User: A tyrosine sits among two tryptophans and several phenylalanines on the helical surface of this target, an RNA polymerase sigma-70 factor from Bacteroidota.

The target sequence is: MSTDPSTKRIQIDEQSFFKLYESHWKKLYQLALQYTENGFQAEGVVQEVFTSVWKRRESLELTESTALNYLVRAVRFRVFRLHSDELRTSRKMEEIKARQPDSANHTEQDVLYRFLKEDVDQLIALLPSRCKEVYLLSRERGMNNQEIAKALLISEKTVENQLTKALNFIRKGLETYPR

The starting 65-residue minibinder is: MSLEEEAEEALEEIREYKTSSEFGRSMYFLARNMLRIAKEGGSSEEDLEAVLKLMKRMLAYLRSR

Here is the predicted structure of the unmutated complex.
């Protein structure tokens, strides 16, 4: 293996953290904006990525050559989570409103998710069967953990573990592909 | 003065760099977000203290530019 300084672990302290931010924040913002098409959301994604880097600085293993790629992947995962959380919230409100039909005309989730959707759909299809089943009941049907546990005759703890496993699988998949 | 008040004062000092450059503006918003999260985490004075320390170092970094 090369002993090139670019492959050595960056020790993140205040100074190197601000240098890391200065070097990459604008590229990450532009990437997040491409996905969200919303400047406010894009700023939030970048801020959350770097807040996480700071909180995890003692355990995070980055090198100069891997830092940007890690940050890009973190942005993609945060965009996915942003969209996923918004969809679950909208699904729950739609279930309540389904008893009193109204025209619901919020397509922001479709626009925000459009470019990322193909990658996520492929990853969902690759999930192990039980993880996939639990994930889809949560996301597509808006079921909470208790409802899923009853439907599948498993514990709520098992549901929580399967959802965590599914989200980690999707995160790693998104972090692997440098688009 | 409370830790929260000290942190808000530090944030106001960082805000002075908001108009100096795109980077200064970006650092201000990062600091504001980190302070917001520390206040919402329901955690102790320890979280606020950590954010305040980081913000003071951020000021030093901005001044060195």
């Amino acid at each position: 293996m090369s002993t090139d300084p670019s492959t050595k672990r960056i020790q993140i302290d205040e100074q190197s953290f601000f240098k890391l931010y200065e070097s990459h924040w604008k590229k990450l913002y532009q990437l997040a904006l491409q996905y969200t098409e919303n400047g406010f959301q894009a700023e939030g994604v970048v801020q959350e990525v770097f807040t996480s880097v700071w909180k995890r600085r003692e355990s995070l293993e980055l090198t100069e050559s891997t830092a940007l790629n890690y940050l890009v992947r973190a942005v993609r995962f945060r965009v996915f989570r942003l969209h996923s959380d918004e969809l679950r919230t909208s699904r729950k409100m739609e279930e309540i409103k389904a008893r009193q039909p109204d025209s619901a005309n919020h397509t922001e989730q479709d626009v925000l998710y459009r470019f990322l959707k193909e990658d996520v759909d492929q990853l969902i299809a690759l999930l192990p069967s039980r993880c996939k089943e639990v994930y889809l009941l949560s996301r597509e049907r808006g079921m909470n953990n208790q409802e899923i546990a009853k439907a599948l005759l498993i514990s709520e703890k098992t549901v929580e573990n399967q959802l965590t496993k599914a989200l980690n699988f999707i995160r790693k998949g998104l972090e692997t592909y440098p688009r | 003065m409370s830790l929260e008040e000290e942190a808000e004062e530090a944030l106001e000092e960082i805000r002075e760099y908001k108009t100096s450059s795109e980077f200064g503006r970006s650092m201000y918003f990062l600091a504001r977000n980190m302070l917001r999260i520390a206040k919402e985490g329901g955690s102790s004075e320890e979280d606020l203290e950590a954010v305040l320390k980081l913000m003071k170092r951020m000021l030093a970094y901005l001044r060195s530019r």

How does the binder meet that tyrosine?

Expert: All the complexes here are modeled, so structures and binding outcomes alike are predictions, not measurements. The tyrosine, target Y21, touches F23, S26, M27 and L30 of the binder's second helix. The third helix lays L54, R57, M58 and Y61 against target F18. Each step modifies the parent sequence, the best design so far.

User: Binder S26 hydrogen-bonds to target Y21 and touches W25, while binder M58 rests on target F18. With S26T and M58F, does the binder become less sticky?

Expert: Yes, it is predicted to be less sticky. T26 keeps one hydrogen bond to target Y21 but loses the backbone bond and its packing, while F58 still meets target F18. Threonine's extra methyl may fit poorly, though either substitution could be responsible.

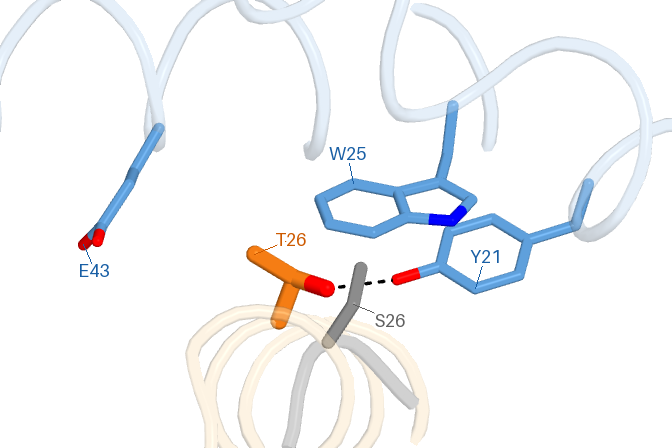
S26T is shown with target Y21, W25 and E43, the old side chain gray, the new one orange and target residues blue. Throughout, dashed lines are the polar contacts of just the one model drawn; the discussion ignores those that don't recur across predictions.

User: Binder L54 lies against target E14, F18 and W54. In your view, is L54M a gain or a loss?

Expert: Seemingly a loss, as modeled. M54 trades target F18 for F17, and binder R65 loses its salt bridge to target E22. The longer, more flexible chain may seat the helix less well.

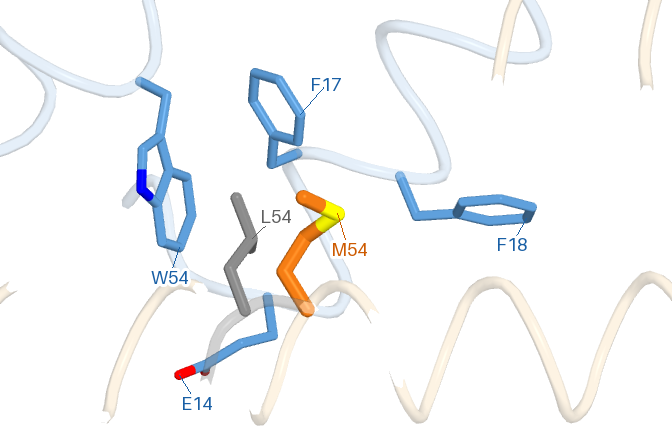
L54M is shown among target E14, F17, F18 and W54.

User: Binder F23 touches target Y21, E22 and W25, and binder M34 touches target T51 and W54. Evaluate the effect of F23S with M34H on affinity.

Expert: Predicted affinity decreases. H34 sits against target F17 and W54, but S23 only grazes target W25 and K26. Lost aromatic packing is a plausible cause, although the more polar histidine may contribute.

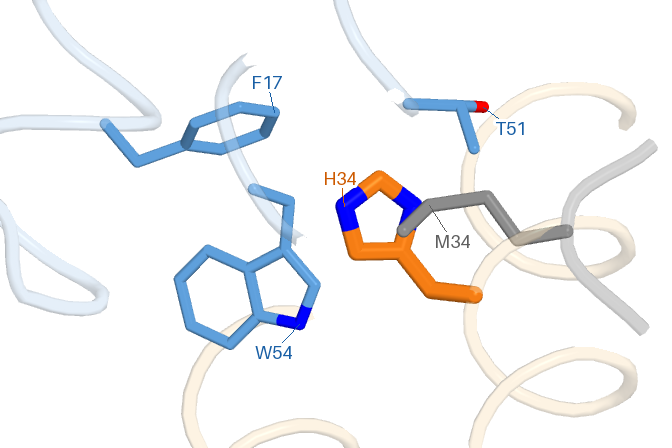
M34H is shown beside target F17, T51 and W54.

User: Binder R57 leans on target E14 and F18, sharing the latter with binder M58. Would R57A with M58F be a gain or a loss?

Expert: A predicted loss. A57 hardly reaches target E14, and F58 only brushes target F17. Together they appear to uncover target F18, which also loses contact with binder L54.

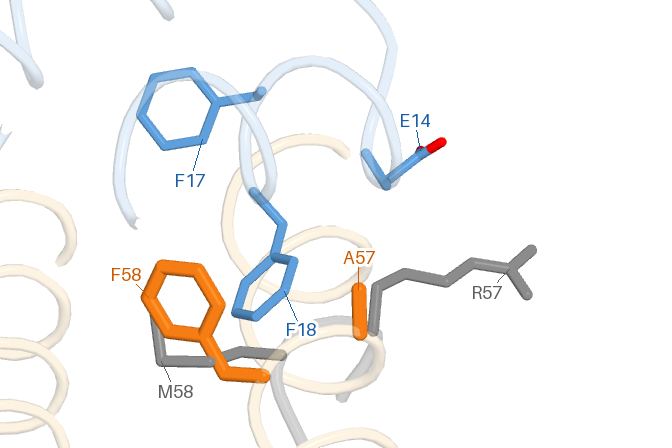
R57A and M58F are shown with target E14, F17 and F18.

User: Binder S26 bonds to target Y21, and binder L54 contacts target E14, F18 and W54. Do S26V and L54V make the binder less sticky?

Expert: No, it is predicted to be stickier, and this becomes the parent sequence. V26 gives up the hydrogen bonds but contacts target Y21, E43, V46 and Q47, while V54 meets target E14, F17 and W54. Binder E22 and R25 also reach target E43, suggesting that the compact valines let the binder settle differently. Neither can take sole credit.

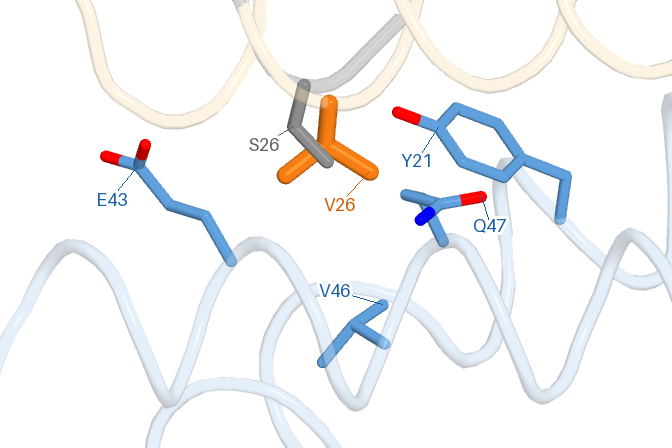
S26V is shown with target Y21, E43, V46 and Q47, the old binder laid onto the new pose.

User: Binder N33 now hydrogen-bonds to target Q47 and T51, and binder R57 touches target Q15 and F18. Do you see N33K with R57I as a gain or a loss?

Expert: Seemingly a gain in the predictions, and both are carried forward. K33 rests on target T51, and I57 on target E14, Q15 and F18. Isoleucine may suit that phenyl ring, and lysine the acidic surroundings, but their effects are not separated.

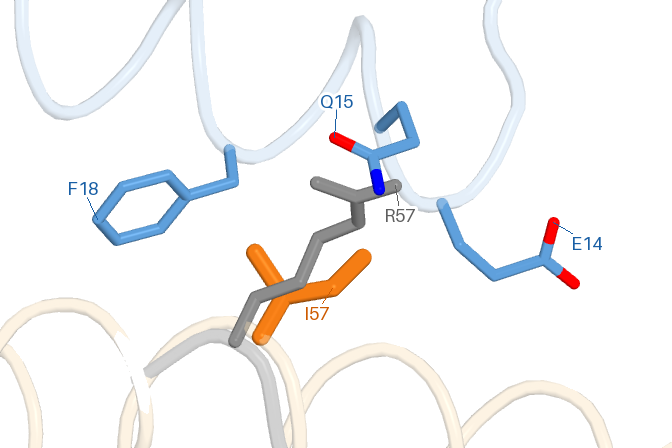
R57I is shown against target E14, Q15 and F18.

User: Binder M27 contacts target F18 and Y21, with a backbone hydrogen bond to the latter, while binder S64 has no stable target partner. Evaluate M27I with S64A.

Expert: Computed affinity decreases sharply. I27 keeps only its packing against target Y21, and A64 remains without a partner. Branched isoleucine probably lacks methionine's reach across both rings, though an indirect effect of S64A is possible.

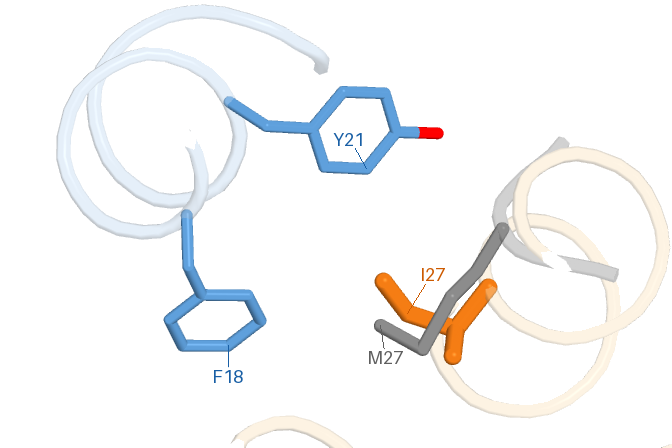
M27I is shown beside target F18 and Y21.

User: Binder I37, on the second helix, touches target K55, and binder K53, on the third, touches target E14. Would I37V with K53L be a gain or a loss?

Expert: A large predicted loss. The variant has no reliable placement on the target, so contacts cannot explain it. Shortening one side chain and removing a positive charge near glutamate could each matter.

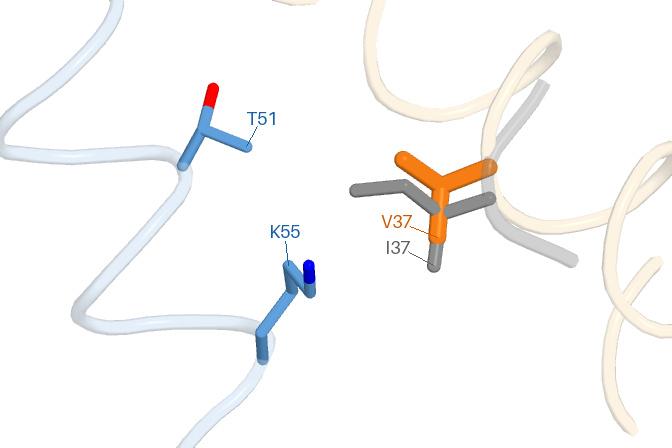
I37V is shown near target T51 and K55.

User: Binder V54 nestles against target E14, F17 and W54, while binder I37 meets target K55. With I37V and V54H, is the binder less sticky?

Expert: Yes, far less sticky by prediction, with no dependable bound arrangement. A polar ring may fit badly between the target's aromatics, but I37V could also be responsible.

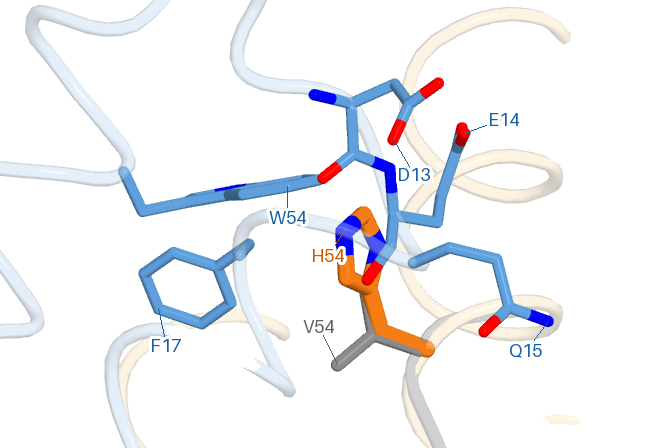
V54H is shown with target D13, E14, Q15, F17 and W54, the variant laid onto the earlier design's pose.

User: Binder K53 and I57 both touch target E14, and I57 also covers target Q15 and F18. Is K53Y with I57T a gain or a loss, in your view?

Expert: Seemingly a large loss in predicted binding. Where the binder sits is uncertain, but the pair removes a positive charge and some nonpolar cover for target F18, either of which might be costly.

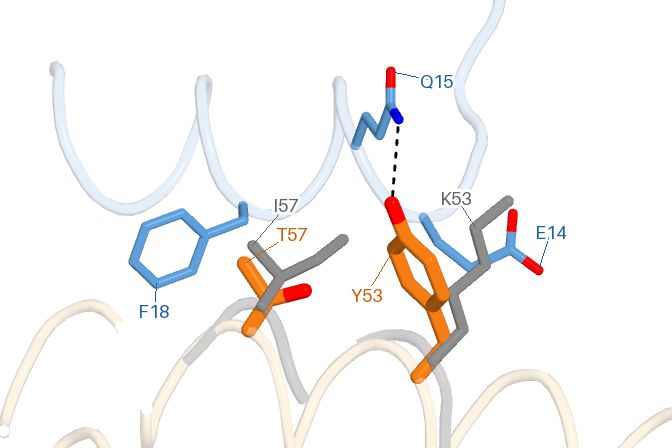
I57T and K53Y are shown with target E14, Q15 and F18.

User: Binder A50, on the third helix, sits against target W54. Evaluate the effect of A50M on affinity.

Expert: Expected affinity decreases greatly, and no convincing complex emerges. This substitution stands alone, so the loss belongs to it. There is probably too little room beside the tryptophan for methionine.

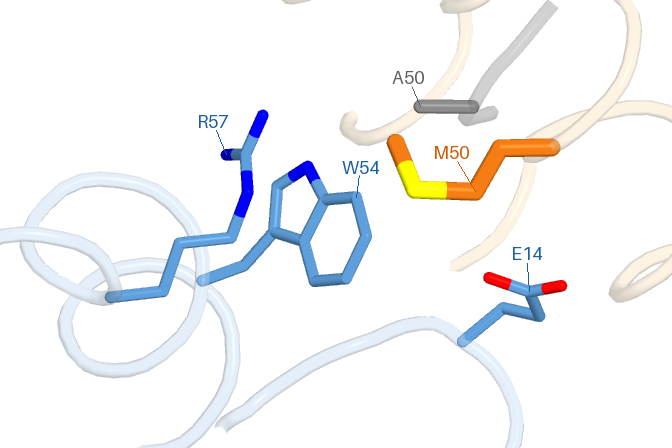
A50M is shown near target E14, W54 and R57.

User: Binder F23 contacts target Y21 and W25, and binder V54 contacts target E14, F17 and W54. Would F23V with V54L be a gain or a loss?

Expert: A large loss, as computed. V23 only skims target W25, L54 trades target W54 for F18, and binder V26 leaves target E43, V46 and Q47. Both replacements of F23 accompany losses, suggesting its ring matters, though neither comes alone.

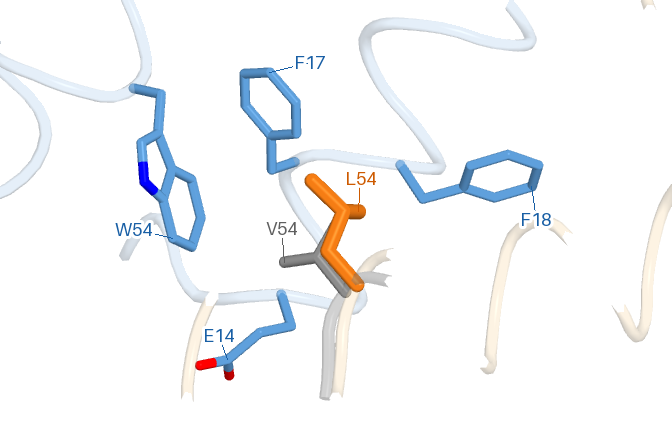
V54L is shown among target E14, F17, F18 and W54.

User: Binder R25 forms a salt bridge with target E43, and binder M34 lies against target F17 and W54. Do R25N and M34Y make the binder less sticky?

Expert: Yes, it is predicted to be much less sticky. No trustworthy pose is available to explain why. Asparagine cannot keep the salt bridge, and a rigid tyrosine may crowd a space that flexible methionine fits.

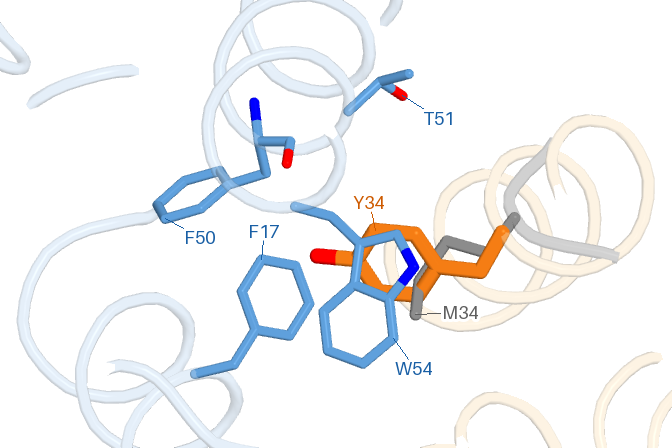
M34Y is shown with target F17, F50, T51 and W54, the variant laid onto the earlier design's pose.

User: Binder V26 touches target Y21, E43, V46 and Q47. Do you judge V26S a gain or a loss?

Expert: Seemingly a gain in modeled binding, so serine returns to the parent sequence. It recovers both hydrogen bonds to target Y21 and the contact with W25. Binder F23 adds target F18 and E22, and binder K33 forms a salt bridge with target E48. A small hydroxyl side chain seems to suit the tyrosine. This hints that L54V drives the earlier paired gain, although the surrounding sequence now differs.

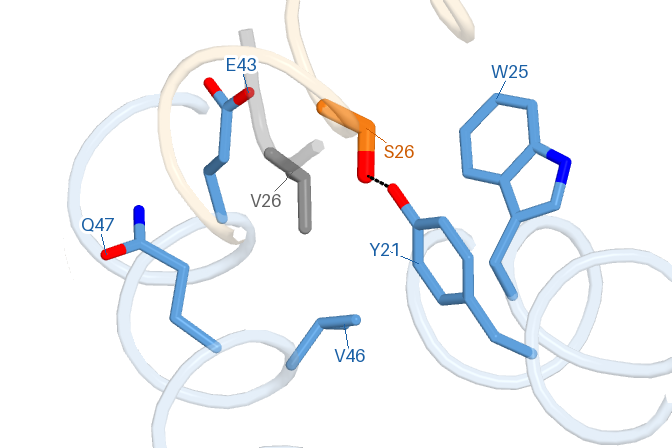
V26S is shown with target Y21, W25, E43, V46 and Q47.

User: On the third helix, binder V51 just grazes target W54, and binder M58 rests on target F18. Evaluate V51I with M58H.

Expert: Predicted affinity decreases steeply, and the binder cannot be placed with confidence. Histidine may be too polar a partner for target F18, though this step alone cannot separate the substitutions.

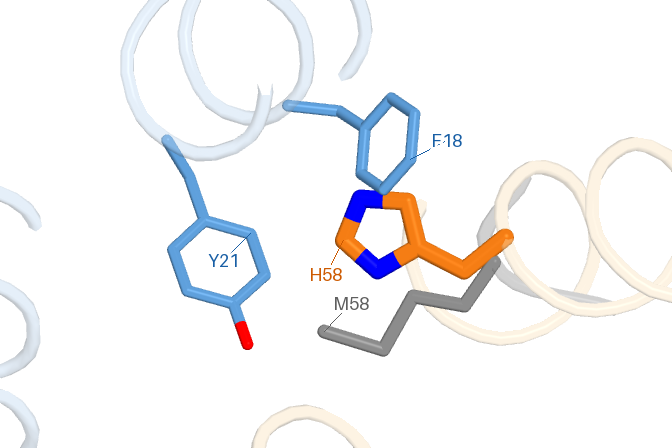
M58H is shown with target F18 and Y21, the variant laid onto the earlier design's pose.

User: Binder I37 touches target T51 and K55, and binder V51 scarcely reaches target W54. Would I37M with V51I be a gain or a loss?

Expert: Neither one. Predicted binding is about the same, and the parent sequence stays. M37 keeps only target T51, while I51 now presses against target W54. The effects could cancel, but tolerance of V51I here points toward M58H as the trouble in the previous step.

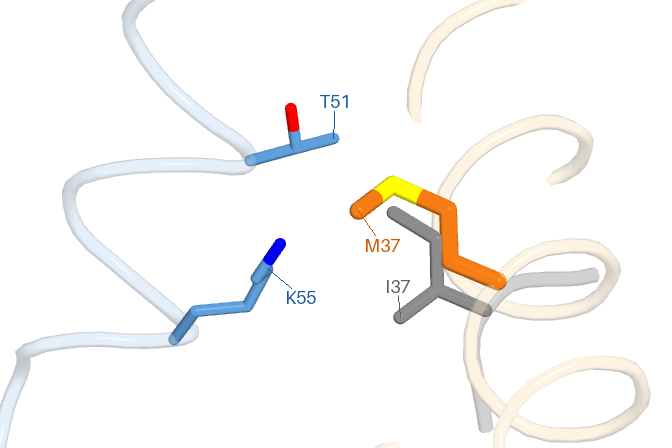
I37M is shown beside target T51 and K55.

User: Which design is best overall?

Expert: The one carrying N33K, L54V and R57I, with the original S26 restored. It is predicted to bind far better than the start, with a confidently modeled interface.

Its sequence is: MSLEEEAEEALEEIREYKTSSEFGRSMYFLARKMLRIAKEGGSSEEDLEAVLKVMKIMLAYLRSR

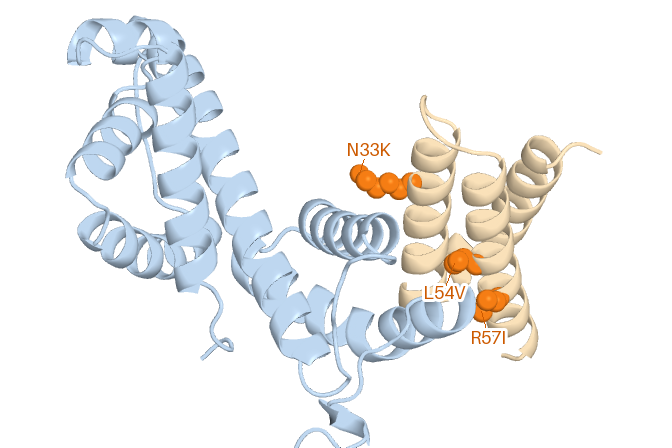
The whole final complex is shown with the target pale blue, the binder pale orange and side chains that differ from the start as orange spheres.

User: What does this target want from a binder?

Expert: The predictions favor two helices that cover its aromatic patch with closely fitted, mostly nonpolar side chains. Around target Y21, that means an aromatic ring at binder position 23, a small hydrogen-bonding serine at 26, flexible methionine at 27 and leucine at 30. Target W54 pairs with binder M34, small A50 and compact V54, while target F18 takes nonpolar cover from binder I57, M58 and Y61. At the rim, the favored design sets I37 against target T51 and K55, and positive R25, K33 and K53 beside target E43, E48 and E14, respectively.

Single substitutions argue against methionine at binder positions 50 and 54, and for serine over valine at 26. Less certainly, because the evidence comes from pairs, the predictions disfavor shrinking 23 or 57, branching at 27, placing rings at 34, 54 or 58, and removing the positive charge at 25 or 53.